The target is a helix-turn-helix transcriptional regulator from Peptoniphilaceae.

Target sequence: MTFGEKIKTLRKERGMTQKDLAEALGLSLRTISNYETGGLRPRHDATYDALAALFHVPKTYFFTEEDAFISAAEARWGKSGAADARELVDGVIGLFAGGRLDEEDKQAVFEAIQEAYFRAKLENESKKAGGPYEQDE

The binder is a helical miniprotein of 94 residues.

Starting binder sequence: SFEDRAVERYDRRIRERLGRIQRELSEILTDVAREAMERGISVNEALLLVLKILGAAYAGSEDKELLDELREIVPEEVVERFIEQMRRVARRRQ

The site on the target runs from D84 to N124 and consists of two helical stretches joined by a loop that includes G98, G99, R100 and L101. It mixes nonpolar side chains, such as L88, F96, V109 and I113, with charged ones, such as D105, E115, R119 and E123. The binder faces it with helices 1 and 2 and its C-terminal end.

All structures and effects on binding described here come from a structure prediction model, not from experiments. Each design is built on and compared with the best one so far, called the reference, which at first is the starting binder. Edits always refer to the binder.

## Design 1: R34P

R34, in helix 1, forms a salt bridge with target E123 while lying near the like charge of target R119. With proline here, the design is predicted to bind worse. The model cannot place it reliably, so there are no new contacts to read. Proline cannot form the salt bridge and lacks the backbone NH that a helix uses for hydrogen bonding, and either could explain the result.

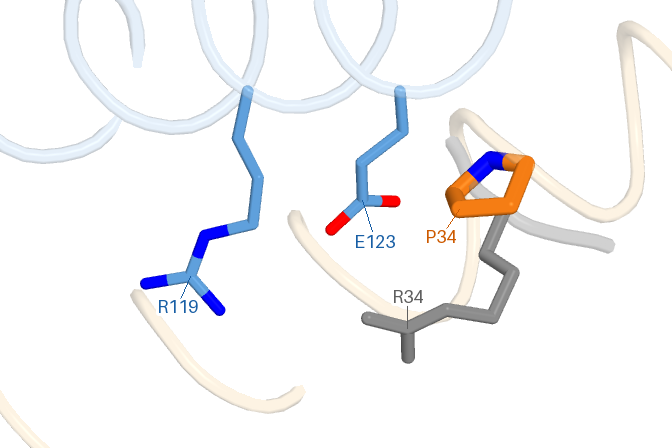
R34P is shown near target R119 and E123, with the old side chain in gray, the new one in orange and target residues in blue. Dashes in these pictures mark polar contacts in a single prediction; the text goes by what most predictions agree on, which may be fewer bonds.

## Design 2: L47A

L47, in helix 2, rests against target L88, I113 and Y117. Shortening it to alanine gives a predicted loss, again without a trustworthy bound arrangement. Leucine reaches both helical stretches of the site, and a methyl group is probably too small to fill the space between them.

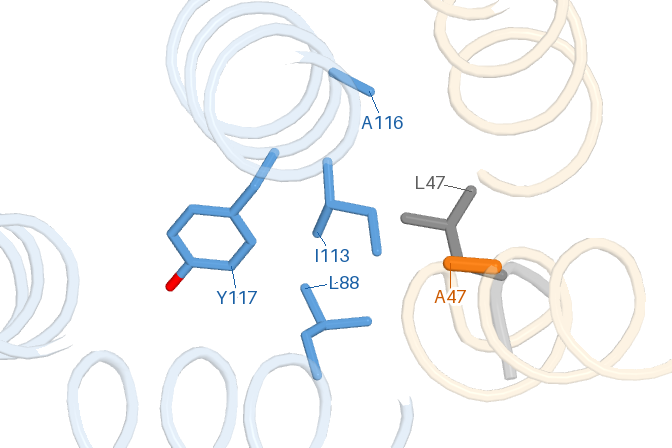
L47A is shown with target L88, I113, A116 and Y117.

## Design 3: Y58N

Y58, in helix 2, leans on target L101 and has a backbone hydrogen bond with target R100. The asparagine version is predicted to bind far better and becomes the reference.

N58 sits against target F96, G99 and L101 and hydrogen-bonds to the backbone of R100 and L101. Binder L54 also picks up target V109. Loops often leave backbone groups free to pair, and a compact amide plausibly suits this one better than a bulky ring does, at least in this version of the binder.

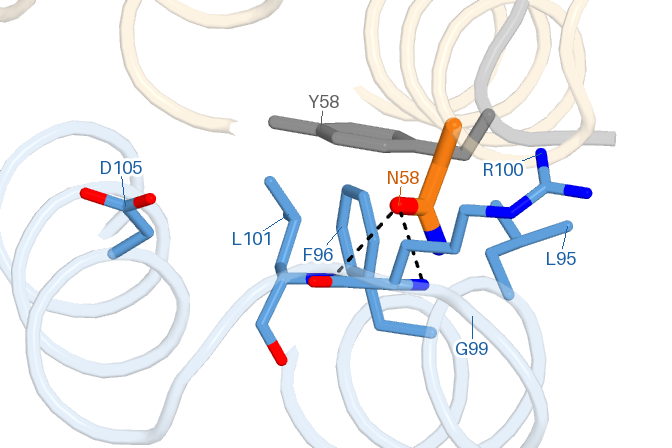
Y58N is shown with target L95, F96, G99, R100, L101 and D105.

## Design 4: R92K

R92, in the binder's C-terminal loop, forms a salt bridge with target D105. Lysine leaves predicted binding about the same, and the edit is not kept. K92 makes the same salt bridge, although binder L54 loses target V109. Either positive side chain appears able to serve the aspartate.

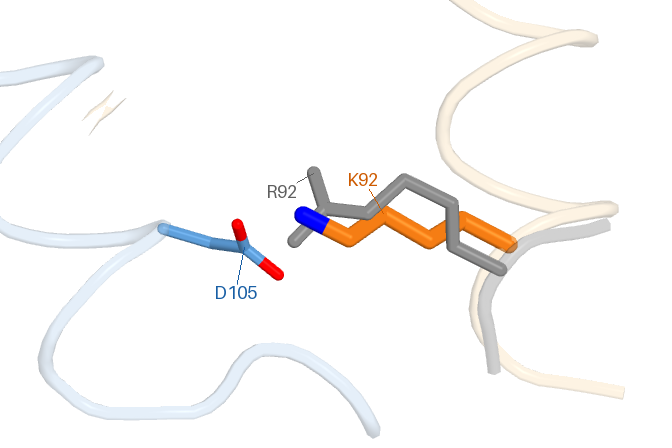
R92K is shown beside target D105.

## Design 5: I21F

I21, in helix 1, has no consistent contact with the target. Phenylalanine brings a predicted gain, so the reference now carries I21F/Y58N.

F21 lies against target D105, A108 and V109, and the larger ring probably covers surface that isoleucine cannot reach. Contacts also shift elsewhere, which may contribute. Binder N58 adds hydrogen bonds to the backbone of target G98 and R100, and binder V89 meets target L101, while binder T30 and L51 lose target A116 and G91, respectively.

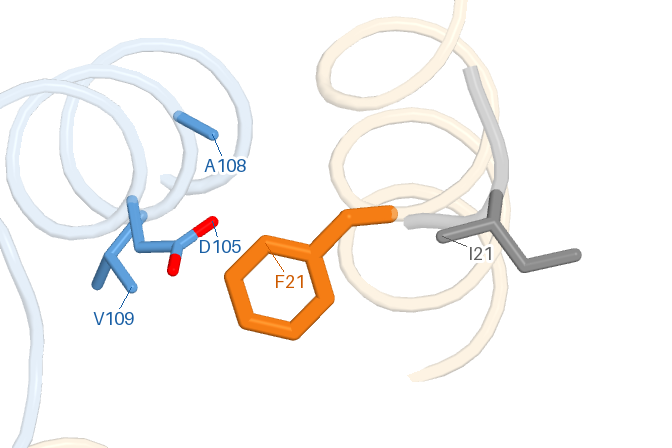
I21F is shown with target D105, A108 and V109, with the old binder superimposed on the new pose.

## Design 6: L29M

L29, in helix 1, touches target A112 and I113. With methionine, predicted binding is essentially unchanged and the reference stays. M29 has the same partners, so the two similarly sized nonpolar side chains seem interchangeable. Binder A33 and L47 now reach target A116, a reminder that added contacts need not improve a prediction.

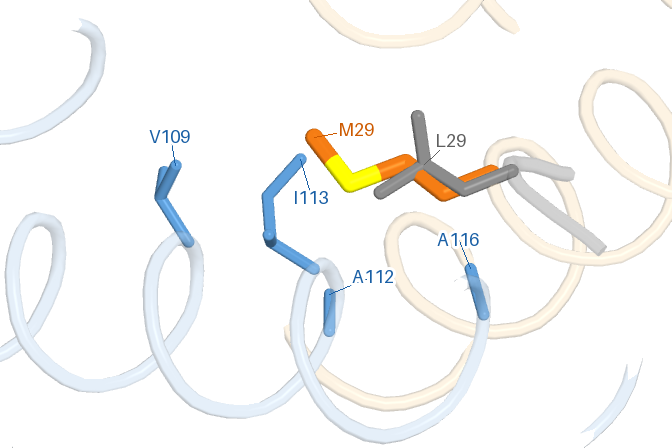
L29M is shown with target V109, A112, I113 and A116.

## Design 7: V89I

V89, in helix 4, contacts target L101. Isoleucine produces neither a predicted gain nor a loss and is set aside. I89 still meets the same leucine, and its extra carbon apparently finds nothing more of use to cover.

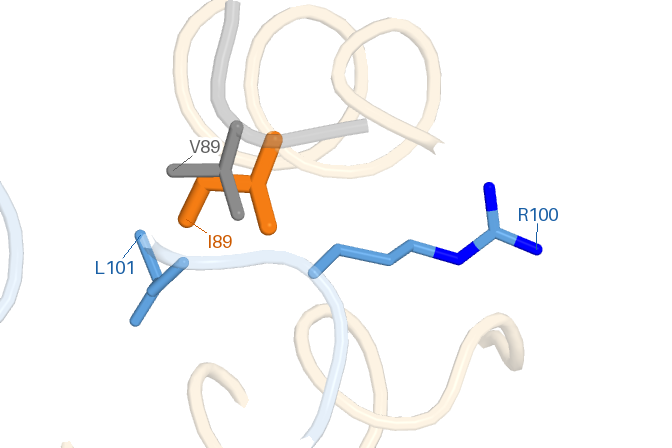
V89I is shown near target R100 and L101.

## Design 8: R17W/L48M/R92V

R17, in helix 1, forms salt bridges with target D102 and D105, and R92 also pairs with target D105. L48, in helix 2, rests on target E87 and L88. The combined design is predicted to bind worse, and none of its edits is kept.

W17 only grazes target D105, and V92 has no lasting contact. M48 retains the leucine's partners and adds target G91. Removing positive charge opposite the acidic pair is the likeliest cause, but these edits arrive together, so the loss cannot be assigned to any one.

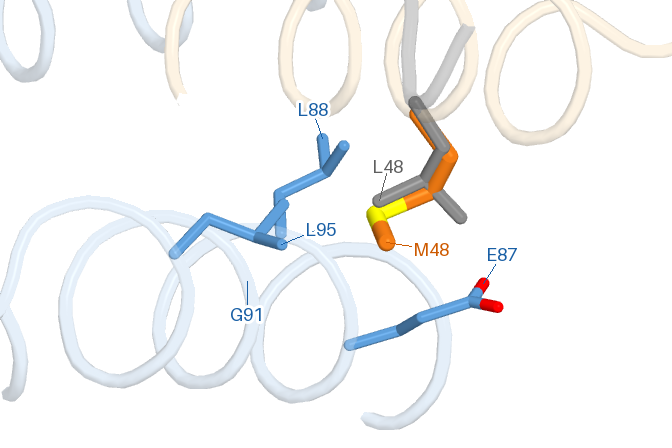
The L48M edit is shown with target E87, L88, G91 and L95.

## Design 9: N58Y

N58 lies against target F96, G99 and L101 and hydrogen-bonds along the target loop's backbone. This edit restores the starting tyrosine, now alongside F21. The design is predicted to bind about as well as the reference, which keeps N58.

Y58 touches target F96 and L101 and hydrogen-bonds to target D105, a different arrangement from the one it has at the start. Asparagine's large advantage in design 3 therefore depends on context. One reading is that F21 settles the binder in a position where either residue finds useful partners.

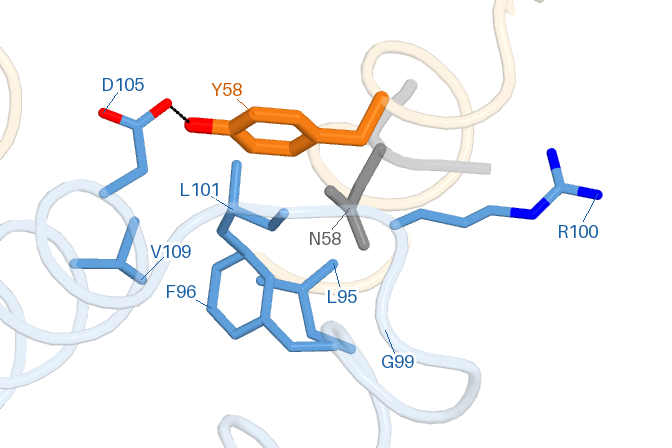
N58Y is shown with target L95, F96, G99, R100, L101, D105 and V109.

## Design 10: T30N

T30, in helix 1, sits against target R119. Asparagine makes no appreciable difference to predicted binding, so threonine stays. N30 keeps that contact and adds target A116, while binder S26 loses target A112. The position does not seem to need threonine's branched shape.

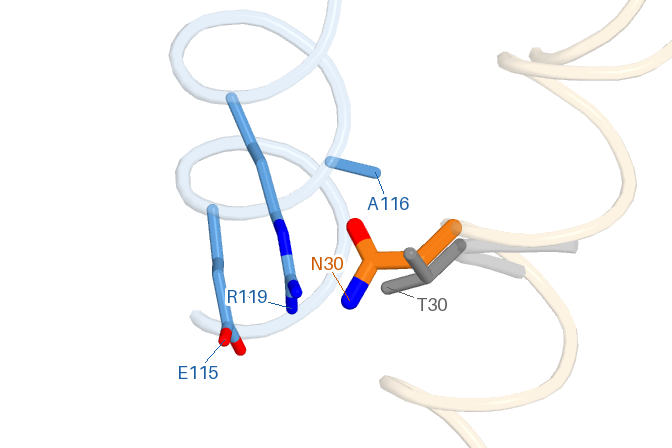
T30N is shown with target E115, A116 and R119, with the old binder superimposed on the new pose.

## Design 11: L18M

In the reference, L18 of helix 1 touches target E104, D105 and A108. Predicted binding holds level with methionine, and the edit is not carried forward. M18 touches only E104, and binder F21 loses target V109. The contacts thin out without an evident cost, so they do not explain this outcome well.

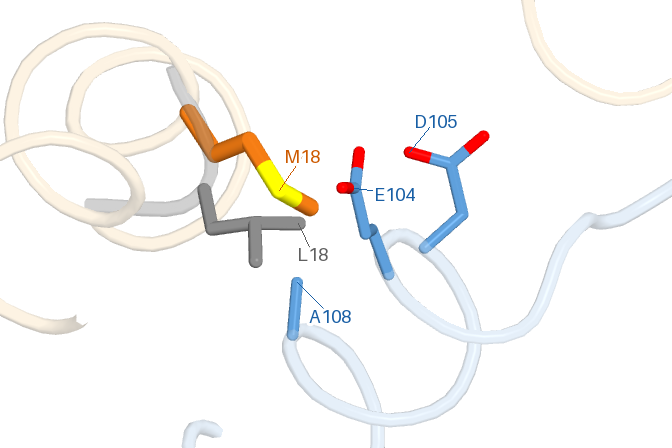
L18M is shown with target E104, D105 and A108.

## Design 12: L47G

L47 still nestles among target L88, I113 and Y117, and glycine removes its side chain. The result is a large predicted loss. G47 makes only a glancing contact with target L88. Together with the alanine in design 2, this suggests that the spot needs nonpolar bulk. Glycine's flexibility may also destabilize helix 2.

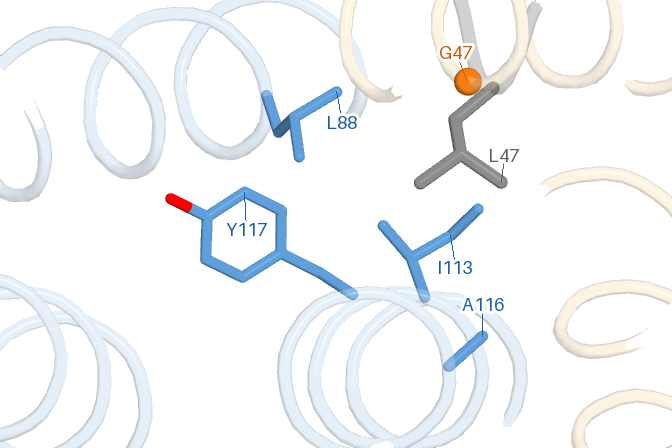
L47G is shown with target L88, I113, A116 and Y117.

## Design 13: E8R/L29M/V89I

E8, in helix 1, has no regular partner on the target, while L29 touches target A112 and I113 and V89 touches target L101. Editing all three leaves predicted binding much as it is, and the reference stands. R8 does not engage the target, and M29 and I89 keep their predecessors' partners. Two individually neutral edits thus stay neutral in this company, and the charge reversal probably lies too far from the interface to matter.

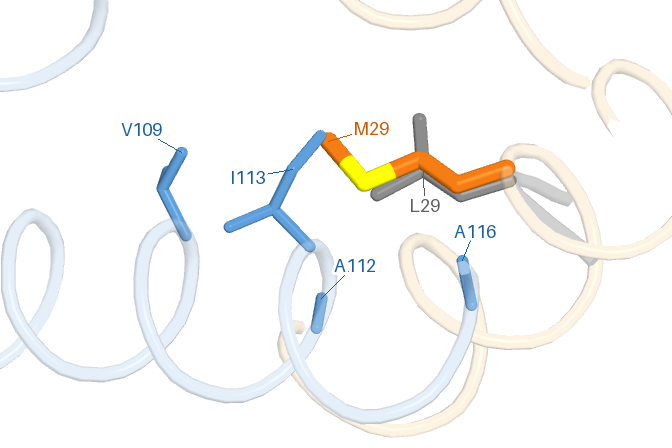
The L29M edit of this combination is shown with target V109, A112, I113 and A116.

## Design 14: S26A

S26, in helix 1, touches target A112 and hydrogen-bonds to target E115. The alanine design is predicted to bind about equally well and is not adopted. A26 rests against both residues without the hydrogen bond. That bond may be worth little, as is common when water can satisfy the same polar groups.

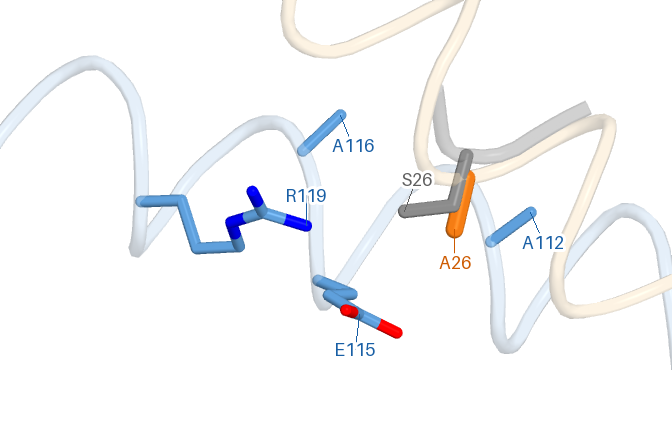
S26A is shown with target A112, E115, A116 and R119.

## Design 15: K52L

K52, in helix 2, lies against target L95. Replacing it with leucine leads to a predicted loss, so lysine is retained. L52 still touches L95. Farther away, binder R92 gains a backbone hydrogen bond with target R100, and binder R93 loses target D102.

These contacts offer no clear explanation. Lysine may suit the position because its carbon chain can cover target L95 while its charged tip stays in water, near a site that is acidic overall.

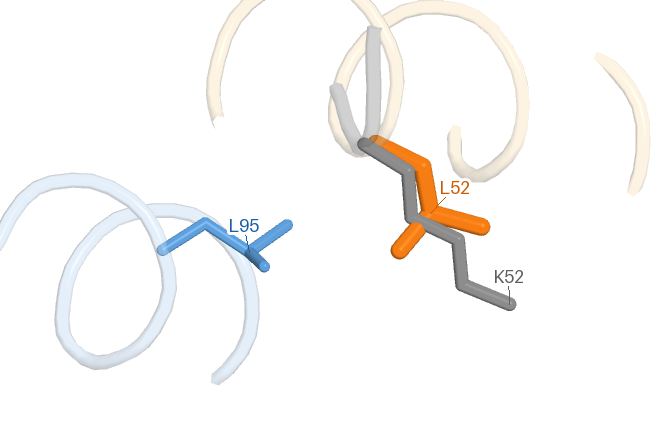
K52L is shown beside target L95.

## Design 16: T30I

T30, which contacts target R119, is exchanged for the larger, nonpolar isoleucine. Predicted binding stays about level, and the reference is unchanged. I30 spreads over target E115, A116 and R119. Since threonine, asparagine and isoleucine fare alike, this position appears tolerant of both polar and nonpolar side chains of modest size.

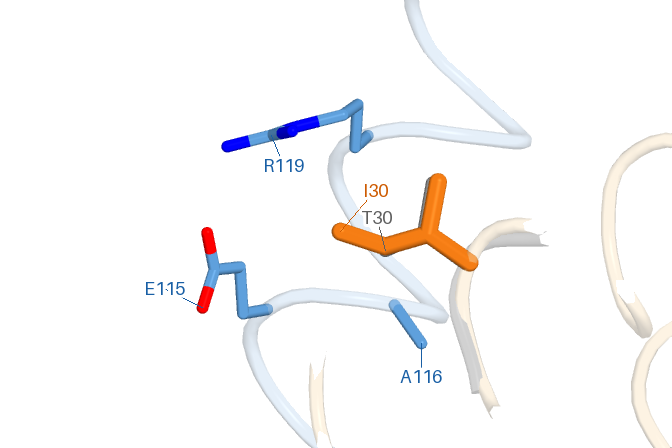
T30I is shown with target E115, A116 and R119.

## Design 17: E27N/L29M/F82L

Neither E27 in helix 1 nor F82 in helix 4 contacts the target consistently, while L29 rests on target A112 and I113. This design is predicted to bind better and becomes the reference.

N27 hydrogen-bonds to target R119, and binder S26 now does too. M29 keeps the leucine's partners, and L82 stays out of the interface. The new hydrogen bonds are a plausible source of the gain, as is removing a negative charge from the neighborhood of target E115. L29M alone is neutral, but neither E27N nor F82L is tested separately, and F82L could act through the binder's own packing. The credit belongs to the combination.

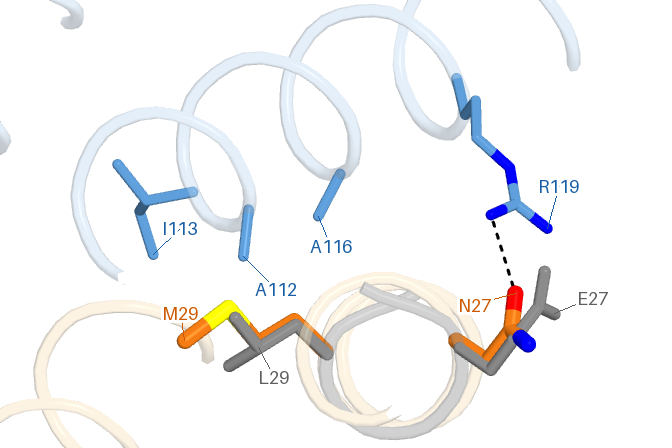
L29M and E27N are shown with target A112, I113, A116 and R119.

## The best design

Design 17 is the best overall. It carries I21F/E27N/L29M/Y58N/F82L and is predicted to bind far better than the start, with a confidently modelled interface.

Final binder sequence: SFEDRAVERYDRRIRERLGRFQRELSNIMTDVAREAMERGISVNEALLLVLKILGAANAGSEDKELLDELREIVPEEVVERLIEQMRRVARRRQ

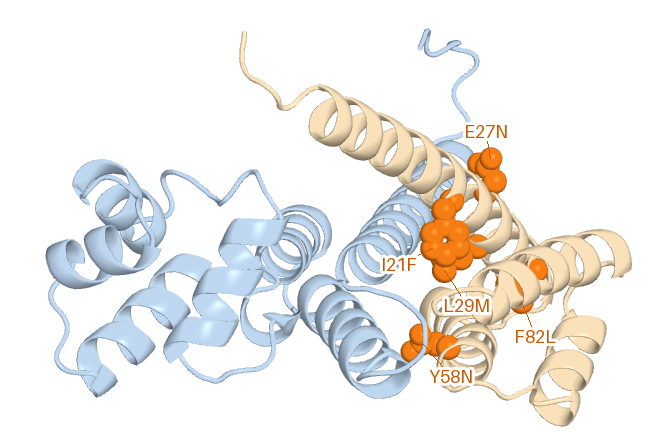
The whole final complex is shown with the target in pale blue, the binder in pale orange and the side chains that differ from the start as orange spheres.

## What this target wants from a binder

The predictions favor a well-filled nonpolar center. Binder position 47 needs a substantial side chain such as leucine against target L88, I113 and Y117. Position 21 does better with phenylalanine than isoleucine, reaching target D105, A108 and V109, while position 29 accepts leucine or methionine.

Around that center, the predictions favor matched polar groups. Binder N58 pairs with the backbone of the target loop, although tyrosine does about as well once F21 is present. Positive residues at binder positions 17 and 92 complement target D102 and D105, with arginine or lysine serving at 92. The best design also offers N27 to target R119, an edit supported only as part of a combination. Binder positions 18, 26, 30 and 89 tolerate the substitutions tried.

The predictions argue against shrinking binder L47 to alanine or glycine, putting proline in place of R34, exchanging K52 for leucine, and making the combined edit that removes both R17 and R92.